A leucine on a short helix of this bacterial ferredoxin lay in the middle of the binding site, where loops from both chains of an antibody Fv met. All structures and binding effects described here were predicted computationally, and none is an experimental finding.

Ferredoxin target: MRVEADQPKCVASGQCVLAAPDVFDQDDDGIVVVLDDHPEESMHDDVREAAAICPAAAIRLADK

Starting Fv: VH: QVQLVQSGAEVKKPGASVKVSCKASGYTFTSYYINWMRQAPGQGLEWMGWILPSMGYTTYADKFQGRVTFTLDTSISTAYMELSRLRSDDTAVYYCARAPTRAKYPQIDKWGQGTLVTVSS VL: DVVMTQSPLSLPVTLGQPASISCRSSQSIQITTGYSFLHWYLQKPGQSPQLLIYLASNRYWGVPDRFSGSGSGTDFTLKISRVEAEDVGVYYCMQDYFGLGTFGQGTKLEIK

In silico complex, binder last:
Amino acid sequence: MRVEADQPKCVASGQCVLAAPDVFDQDDDGIVVVLDDHPEESMHDDVREAAAICPAAAIRLADK
Amino acid sequence: QVQLVQSGAEVKKPGASVKVSCKASGYTFTSYYINWMRQAPGQGLEWMGWILPSMGYTTYADKFQGRVTFTLDTSISTAYMELSRLRSDDTAVYYCARAPTRAKYPQIDKWGQGTLVTVSS
Amino acid sequence: DVVMTQSPLSLPVTLGQPASISCRSSQSIQITTGYSFLHWYLQKPGQSPQLLIYLASNRYWGVPDRFSGSGSGTDFTLKISRVEAEDVGVYYCMQDYFGLGTFGQGTKLEIK
């Protein structure tokens, strides 16, 4: 699984960081930053939840 | 001392628009969402949406989509809410409030004093 | 839309006695890591609302420790261990799961 965040669409909601704190963080402006773009399989459910709850749908997930 | 000071009461006719201002002080304006809520007389609170001052992004509750617009003037730390095509059931006290952009911090924590908007024919 | 249902809607309490307010969401507002996006506000007579509890159980700065929040998923409770005269007002739960806010109907607390 590869994780990307669309920075121009990344709304600083904080909820995606709370869903997957090992994969996502926020910069000083509250914009989502990807910490781990190839998370271990044990994190995949948390990452899918974070992508689903992001208000701007700014998080993309790919199988590569 | 964090303050959100709103503009004064307004009386409008049906079909008009109203623009309420919310001037922030005592904190970094661009580090917090501005949320808008309203409360009809004798009724509960209703969430209208938010604006992110750092990026200008907005989210509106479905009920208000197409009638409400949030704007900013960051040079004077002020947010605006404009509601168009007013109806008598838009009579309410309108509140602005801030919420931090960072996770695990308090949510909507500081509110303006409210602005009464009365819509009557 | 997530509907928030409070009970009771009216809560007369004897001064110095405990009070409990329930809030139920129409769907889970909890994420797998355990956070529930549920917050409690008090609106005192003639005032703007003020934050009491955020993320179900965290007291906001300056809120007395007689206030506590609990619950997860869909069922949440605000407790006041000993009601004081200054606690009079309307209590609201509010959720913002998915970044979209919804308030409960409010619970009016009065001293009887």
């Amino acid at each position: 699984m590869r994780v990307e965040a669309d920075q121009p669409k990344c709304v600083a909601s904080g909820q995606c960081v709370l869903a997957a704190p090992d994969v996502f963080d926020q910069d000083d402006d509250g914009i989502v930053v990807v910490l781990d773009d190839h998370p271990e399989e044990s994190m995949h459910d948390d990452v899918r939840e974070a992508a689903a709850i992001c208000p701007a749908a700014a998080i993309r997930l790919a199988d590569k | 001392q964090v303050q959100l000071v709103q503009s004064g009461a307004e009386v409008k006719k049906p079909g008009a628009s109203v623009k309420v201002s919310c001037k922030a002080s005592g904190y970094t304006f661009t580090s917090y969402y501005i949320n808008w809520m309203r409360q009809a007389p004798g009724q509960g609170l209703e969430w209208m949406g938010w604006i992110l001052p750092s990026m200008g992004y907005t989210t509106y509750a479905d009920k208000f989509q197409g009638r409400v617009t949030f704007t900013l003037d960051t040079s004077i730390s002020t947010a605006y809410m404009e509601l168009s095509r007013l109806r008598s059931d838009d009579t309410a006290v309108y509140y602005c409030a801030r919420a931090p952009t960072r996770a695990k911090y308090p949510q909507i924590d500081k509110w303006g004093q409210g602005t009464l908007v009365t819509v009557s024919s | 839309d997530v509907v928030m249902t409070q009970s009771p809607l009216s809560l007369p309490v004897t001064l110095g006695q405990p009070a409990s307010i329930s809030c139920r969401s129409s769907q889970s507002i909890q994420i797998t890591t355990g956070y529930s996006f549920l917050h409690w506000y008090l609106q005192k007579p003639g005032q703007s609302p003020q934050l009491l509890i955020y993320l179900a159980s965290n007291r906001y700065w300056g809120v007395p420790d007689r206030f506590s929040g609990s619950g997860s998923g869909t069922d949440f409770t605000l407790k006041i261990s000993r009601v004081e005269a200054e606690d009079v007002g309307v209590y609201y739960c509010m959720q913002d799961y998915f970044g979209l806010g919804t308030f409960g109907q409010g619970t009016k607390l009065e001293i009887k």

Numbering is sequential along each chain, and antibody residues are marked heavy or light. The leucine, target L18, was surrounded by CDR-H3 and CDR-L1. To one side, the heavy chain covered the target stretch from P8 to G14. To the other, the light chain met target Q15 and the helix carrying E49, A52 and I53. Each trial mutated the best design so far, called the parent.

In trial 1, the heavy A103L/light T32R variant showed essentially unchanged predicted binding. Leucine at heavy 103 stayed against target G14 and L18, exchanged V17 for Q15, and lost the backbone hydrogen bond to Q26. Light R32 gave up threonine's side-chain hydrogen bond to target E49 but packed against D45 and E49 and formed a salt bridge with D46. Gains and losses may have cancelled, and the starting design remained the parent.

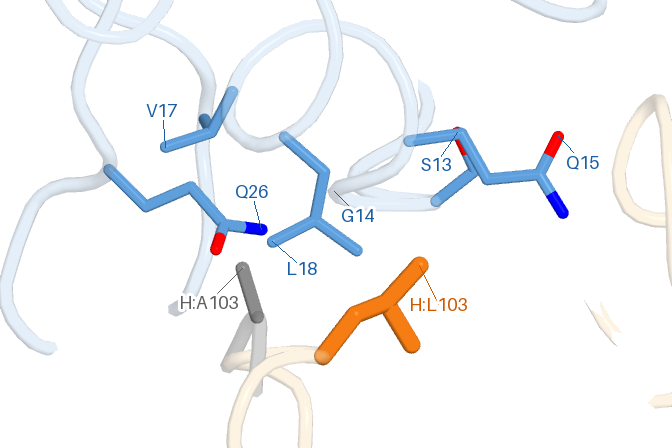
Heavy A103L near target G14, Q15, L18 and Q26, with the old side chain in gray, the new one in orange and target residues in blue. Each close-up shows one of several predicted models, with close polar atoms joined by dashes; the text follows the consensus of the predictions, so the two can differ.

Trial 2, heavy R102F/light I31Q, amounted to a loss for predicted binding. Heavy R102 had only grazed the target around Q26 to G30, while light I31 had rested on L18, A19 and E49. The variant could not be placed reliably. A polar amide may have suited that largely nonpolar patch poorly, or the arginine's charge may have mattered near target D27 and D28. Neither mutation was kept.

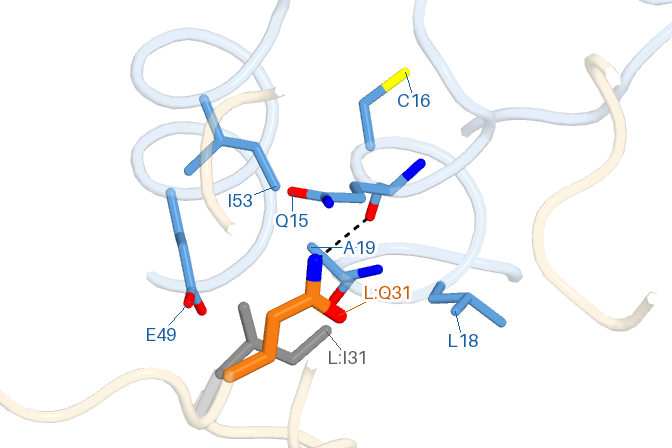
Light I31Q with target L18, A19 and E49.

Trial 3 set light Y35F against the parent, and modelled binding was a tie. Both rings lay against target L18, which suggested that the hydroxyl contributed little. The tyrosine stayed.

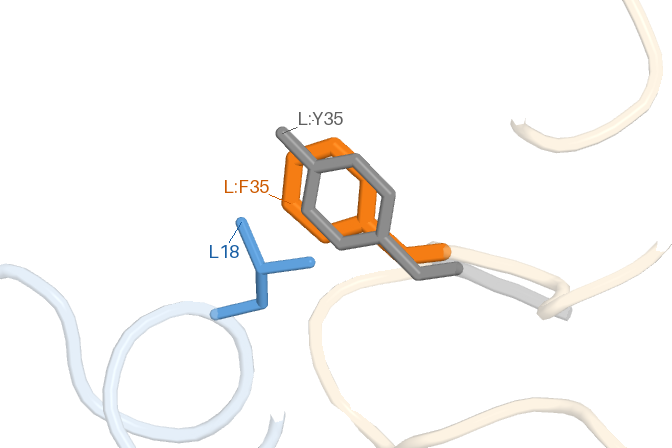
Light Y35F beside target L18.

In trial 4, the heavy Y33L variant showed about the same computed binding. The CDR-H1 tyrosine had packed against target A12 and hydrogen-bonded to the backbone of A12 and S13. Leucine hardly reached A12, but heavy L52 gained a contact there, possibly making up the difference. The parent was retained.

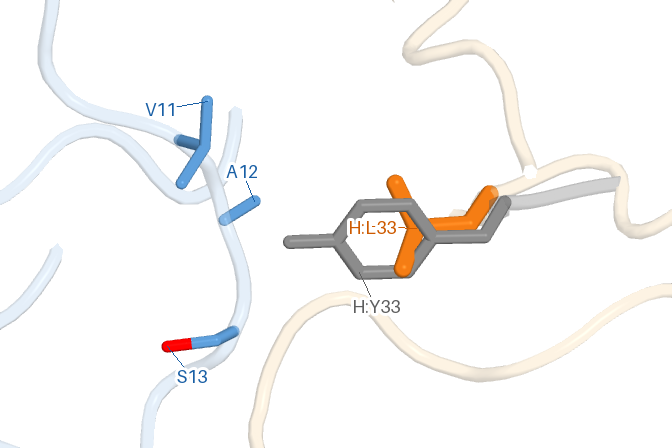
Heavy Y33L with target V11, A12 and S13.

Trial 5, heavy K104W, was a non-event for predicted binding. The CDR-H3 lysine had touched target L18, and tryptophan extended that contact to V17 and P21. Covering more nonpolar surface brought no clear benefit, for reasons the contacts did not reveal, and the mutation was dropped.

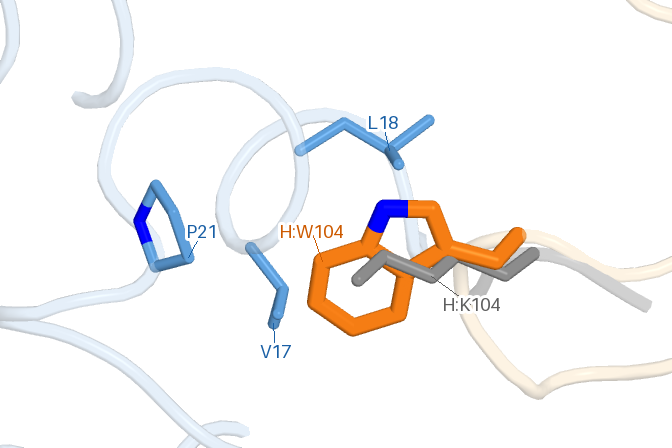
Heavy K104W with target V17, L18 and P21.

Trial 6 compared light F98H with the parent, and the predicted advantage went to the variant. This CDR-L3 position kept its backbone hydrogen bond to target Q15 and its packing against I53, while histidine added hydrogen bonds to the backbone of A52 and I53. Helix ends often expose carbonyls, so a ring able to donate hydrogen bonds probably fitted better than a purely nonpolar one. Elsewhere, heavy R102 gained a bond to the target Q26 backbone and heavy Y57 stopped packing against P8. The variant became the parent.

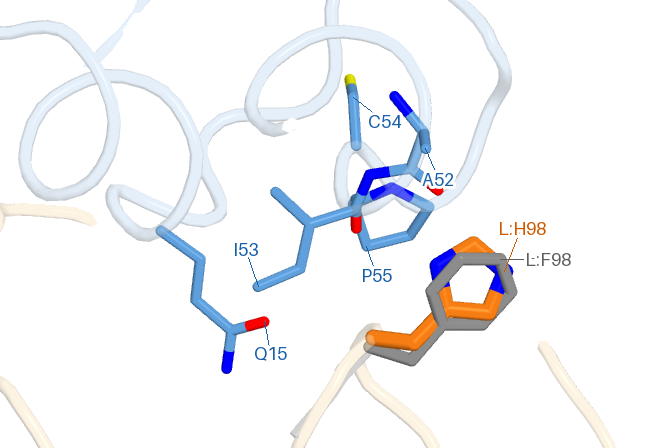
Light F98H with target Q15, A52 and I53.

In trial 7, the heavy A103G/light H98P variant showed far poorer predicted binding. No dependable structure emerged. Glycine removed the methyl group that had sat against target G14 and L18. Proline removed the imidazole that had bonded to target A52 and I53, and may also have disturbed the backbone facing Q15. Either change could have been responsible, and both were discarded.

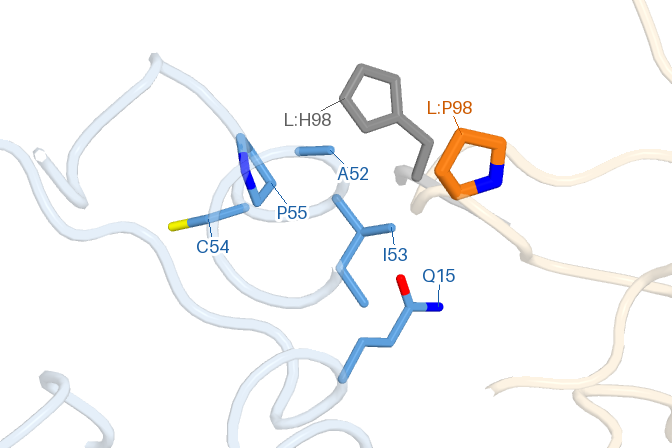
Light H98P with target Q15, A52 and I53.

Trial 8, heavy M55R/light T32R, came out as a gain for modelled binding. The CDR-H2 methionine had scarcely met target P8 and C10. Arginine hydrogen-bonded to the backbone of target Q7, P8 and C10 and packed against P8 and target I31, a plausible fit for a long side chain tipped with donors. Light R32 replaced threonine's side-chain bonds to target D46 and E49 with a D46 salt bridge and packing along the acidic helix. The trial did not separate the two effects, and both arginines were carried forward.

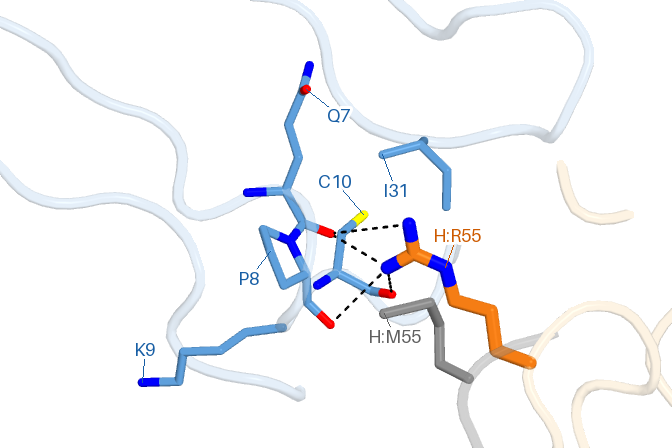
Heavy M55R with target Q7, P8, C10 and I31.

Trial 9 matched heavy Y33W/light Y97D against the parent, and the parent held a large predicted advantage. Tryptophan lay across target V11 to S13 and kept the bond to the A12 backbone, but lost those to V11 and S13. Light Y97 had leaned on target I53, which aspartate hardly touched, and light H98 lost its bond to the I53 backbone. Extra bulk at the loop or a charge beside the isoleucine could each have hurt. The pair was rejected.

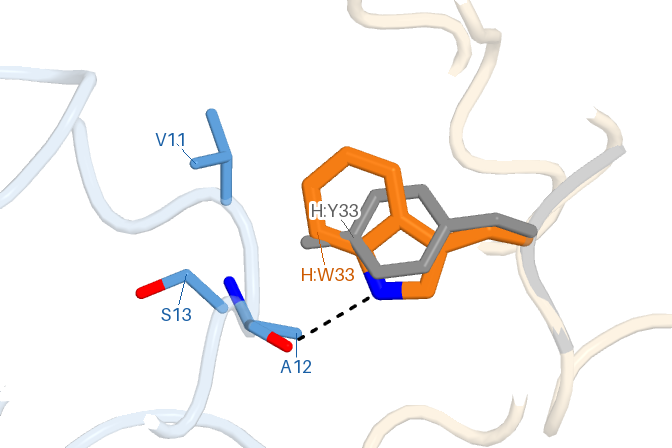
Heavy Y33W with target V11, A12 and S13.

In trial 10, the heavy R55N/light I31R variant showed much poorer computed binding. Its position on the target was uncertain, so the new contacts were unknown. Asparagine was probably too short to replace arginine along the target Q7 to C10 backbone, and light R31 put a charge where isoleucine had covered target L18 and A19. The parent stood.

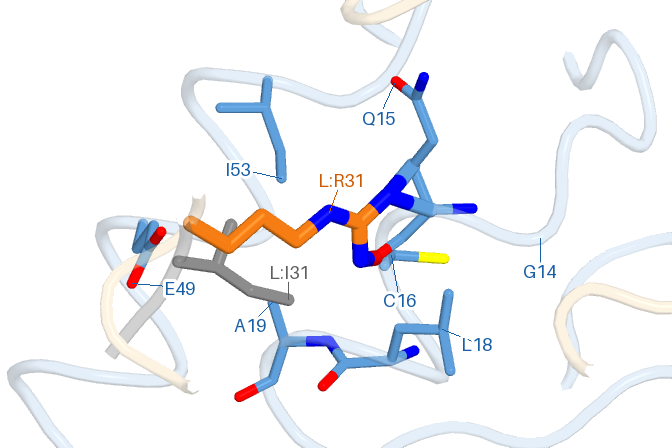
Light I31R with target L18, A19 and E49.

Trial 11, heavy L52I, made little difference to predicted binding. Isoleucine touched target A12 as well as V11, and heavy R102 gained a salt bridge to D25 and a bond to the Q26 backbone. Meanwhile heavy R55 lost its bonds to target P8 and C10, and heavy Y33 its bond to V11. The exchange appeared roughly even, and leucine stayed.

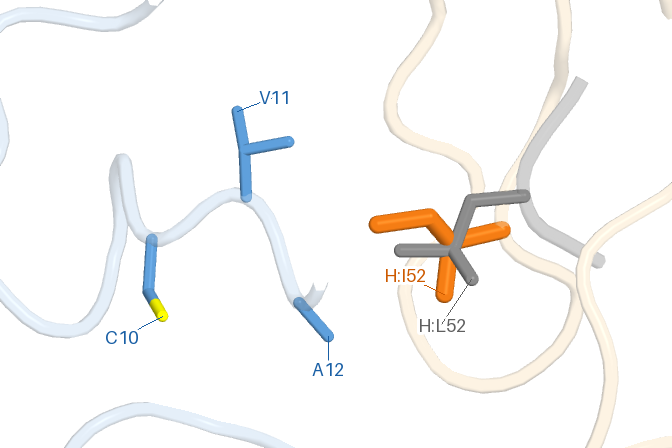
Heavy L52I with target C10, V11 and A12.

Trial 12 weighed heavy Y33H against the parent, and modelled binding favored the variant. Histidine kept the packing against target A12 and the bond to the V11 backbone, but lacked tyrosine's bonds to A12 and S13. The contacts alone therefore did not explain the gain. A compact polar ring may have fitted this loop more comfortably while retaining hydrogen bonding that leucine could not offer. Heavy H33 joined the parent.

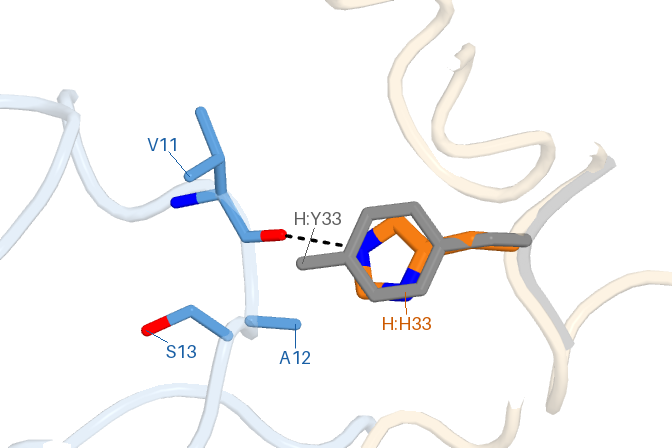
Heavy Y33H with target V11, A12 and S13.

In trial 13, the heavy T101I/light R32T variant showed poorer predicted binding. Heavy I101 preserved threonine's contacts with target A12 and Q26 and also reached D29 and G30. Restoring light T32 recovered a side-chain bond to target E49 but gave up the D46 salt bridge and the packing against D45 and E49. The lost arginine seemed the likelier cause, though this pair alone could not establish it. Neither mutation was adopted.

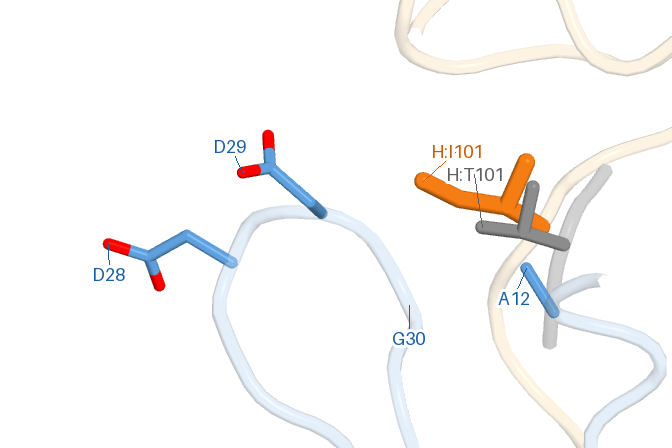
Heavy T101I with target A12, D29 and G30.

Trial 14, light F37D, registered as a large loss for computed binding. The phenylalanine had spanned target Q15, L18 and I53, linking two helices. Aspartate offered only a hydrogen bond to Q15, and light D96 lost its backbone bond to that same residue. The likely cost was replacing a hydrophobic ring with a charge in a sheltered part of the interface. Phenylalanine was retained.

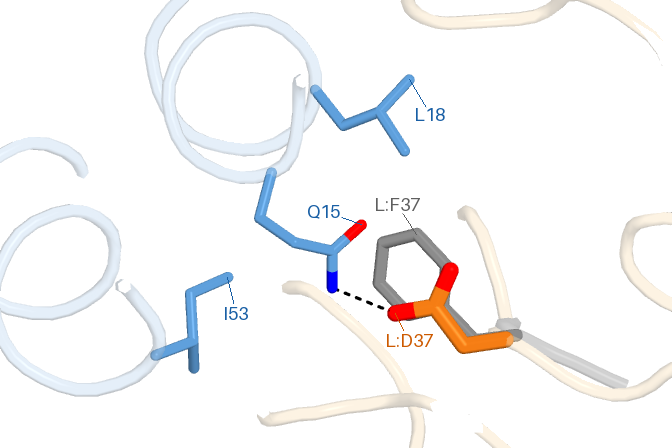
Light F37D with target Q15, L18 and I53.

Trial 15 put heavy T101I alone against the parent, and predicted binding came out level. Isoleucine again added contacts with target D29 and G30 while keeping those with A12 and Q26. Its neutrality here pointed to light R32T as the source of the loss in trial 13, supporting arginine beside the acidic helix. The parent was unchanged.

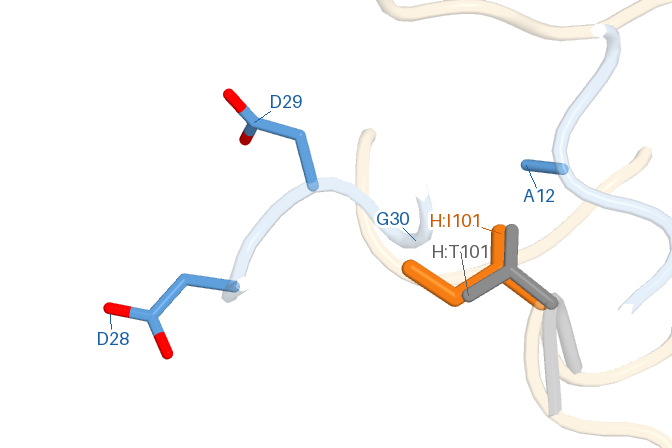
Heavy T101I with target A12, D28, D29 and G30.

In trial 16, the heavy R55N/light G99T variant showed far poorer modelled binding. Asparagine only brushed target P8, forfeiting arginine's bonds to the Q7, P8 and C10 backbone, and heavy Y57 also lost its bond to P8. Light T99 packed against target P55, which glycine had hardly reached. The lost hydrogen bonds were a plausible cause, but replacing glycine could also have strained CDR-L3. Both mutations were discarded.

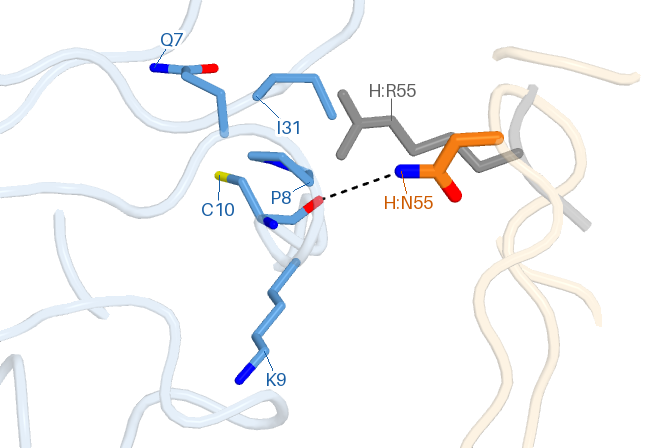
Heavy R55N with target Q7, P8, C10 and I31.

The best design overall came from trial 12 and carried heavy Y33H/M55R and light T32R/F98H. It was predicted to bind far better than the start, with a confidently modelled interface.

Final Fv: VH: QVQLVQSGAEVKKPGASVKVSCKASGYTFTSYHINWMRQAPGQGLEWMGWILPSRGYTTYADKFQGRVTFTLDTSISTAYMELSRLRSDDTAVYYCARAPTRAKYPQIDKWGQGTLVTVSS VL: DVVMTQSPLSLPVTLGQPASISCRSSQSIQIRTGYSFLHWYLQKPGQSPQLLIYLASNRYWGVPDRFSGSGSGTDFTLKISRVEAEDVGVYYCMQDYHGLGTFGQGTKLEIK

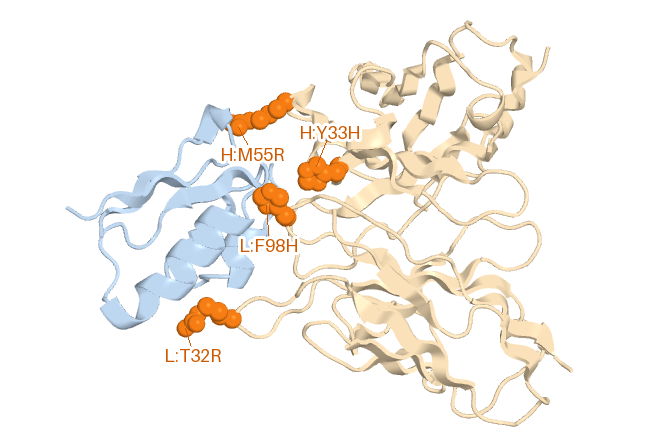
The final complex, with the target in pale blue, the Fv in pale orange and side chains that differ from the start as orange spheres.

Taken together, the predictions favored a nonpolar center flanked by hydrogen bonds to the target backbone. Target L18 and I53 were covered by light I31, Y35, F37 and Y97 and heavy A103, with the clearest case for a hydrophobic side chain at light 37. Heavy W50, L52 and Y57 held target V11. Around this center, the models preferred histidine at light 98 for the target A52 and I53 backbone, and histidine at heavy 33 for the V11 loop. They also favored a long donor at heavy 55 for the target Q7 to C10 backbone and a positive charge at light 32 for D46, although these arginines were only ever changed alongside another mutation.

Extra nonpolar contact at heavy 101 or 104 brought no predicted gain. The clearest thing to avoid was an acidic residue at light 37. Paired mutations also argued, less directly, against polar or charged residues at light 31, aspartate at light 97, proline at light 98 and a short side chain at heavy 55.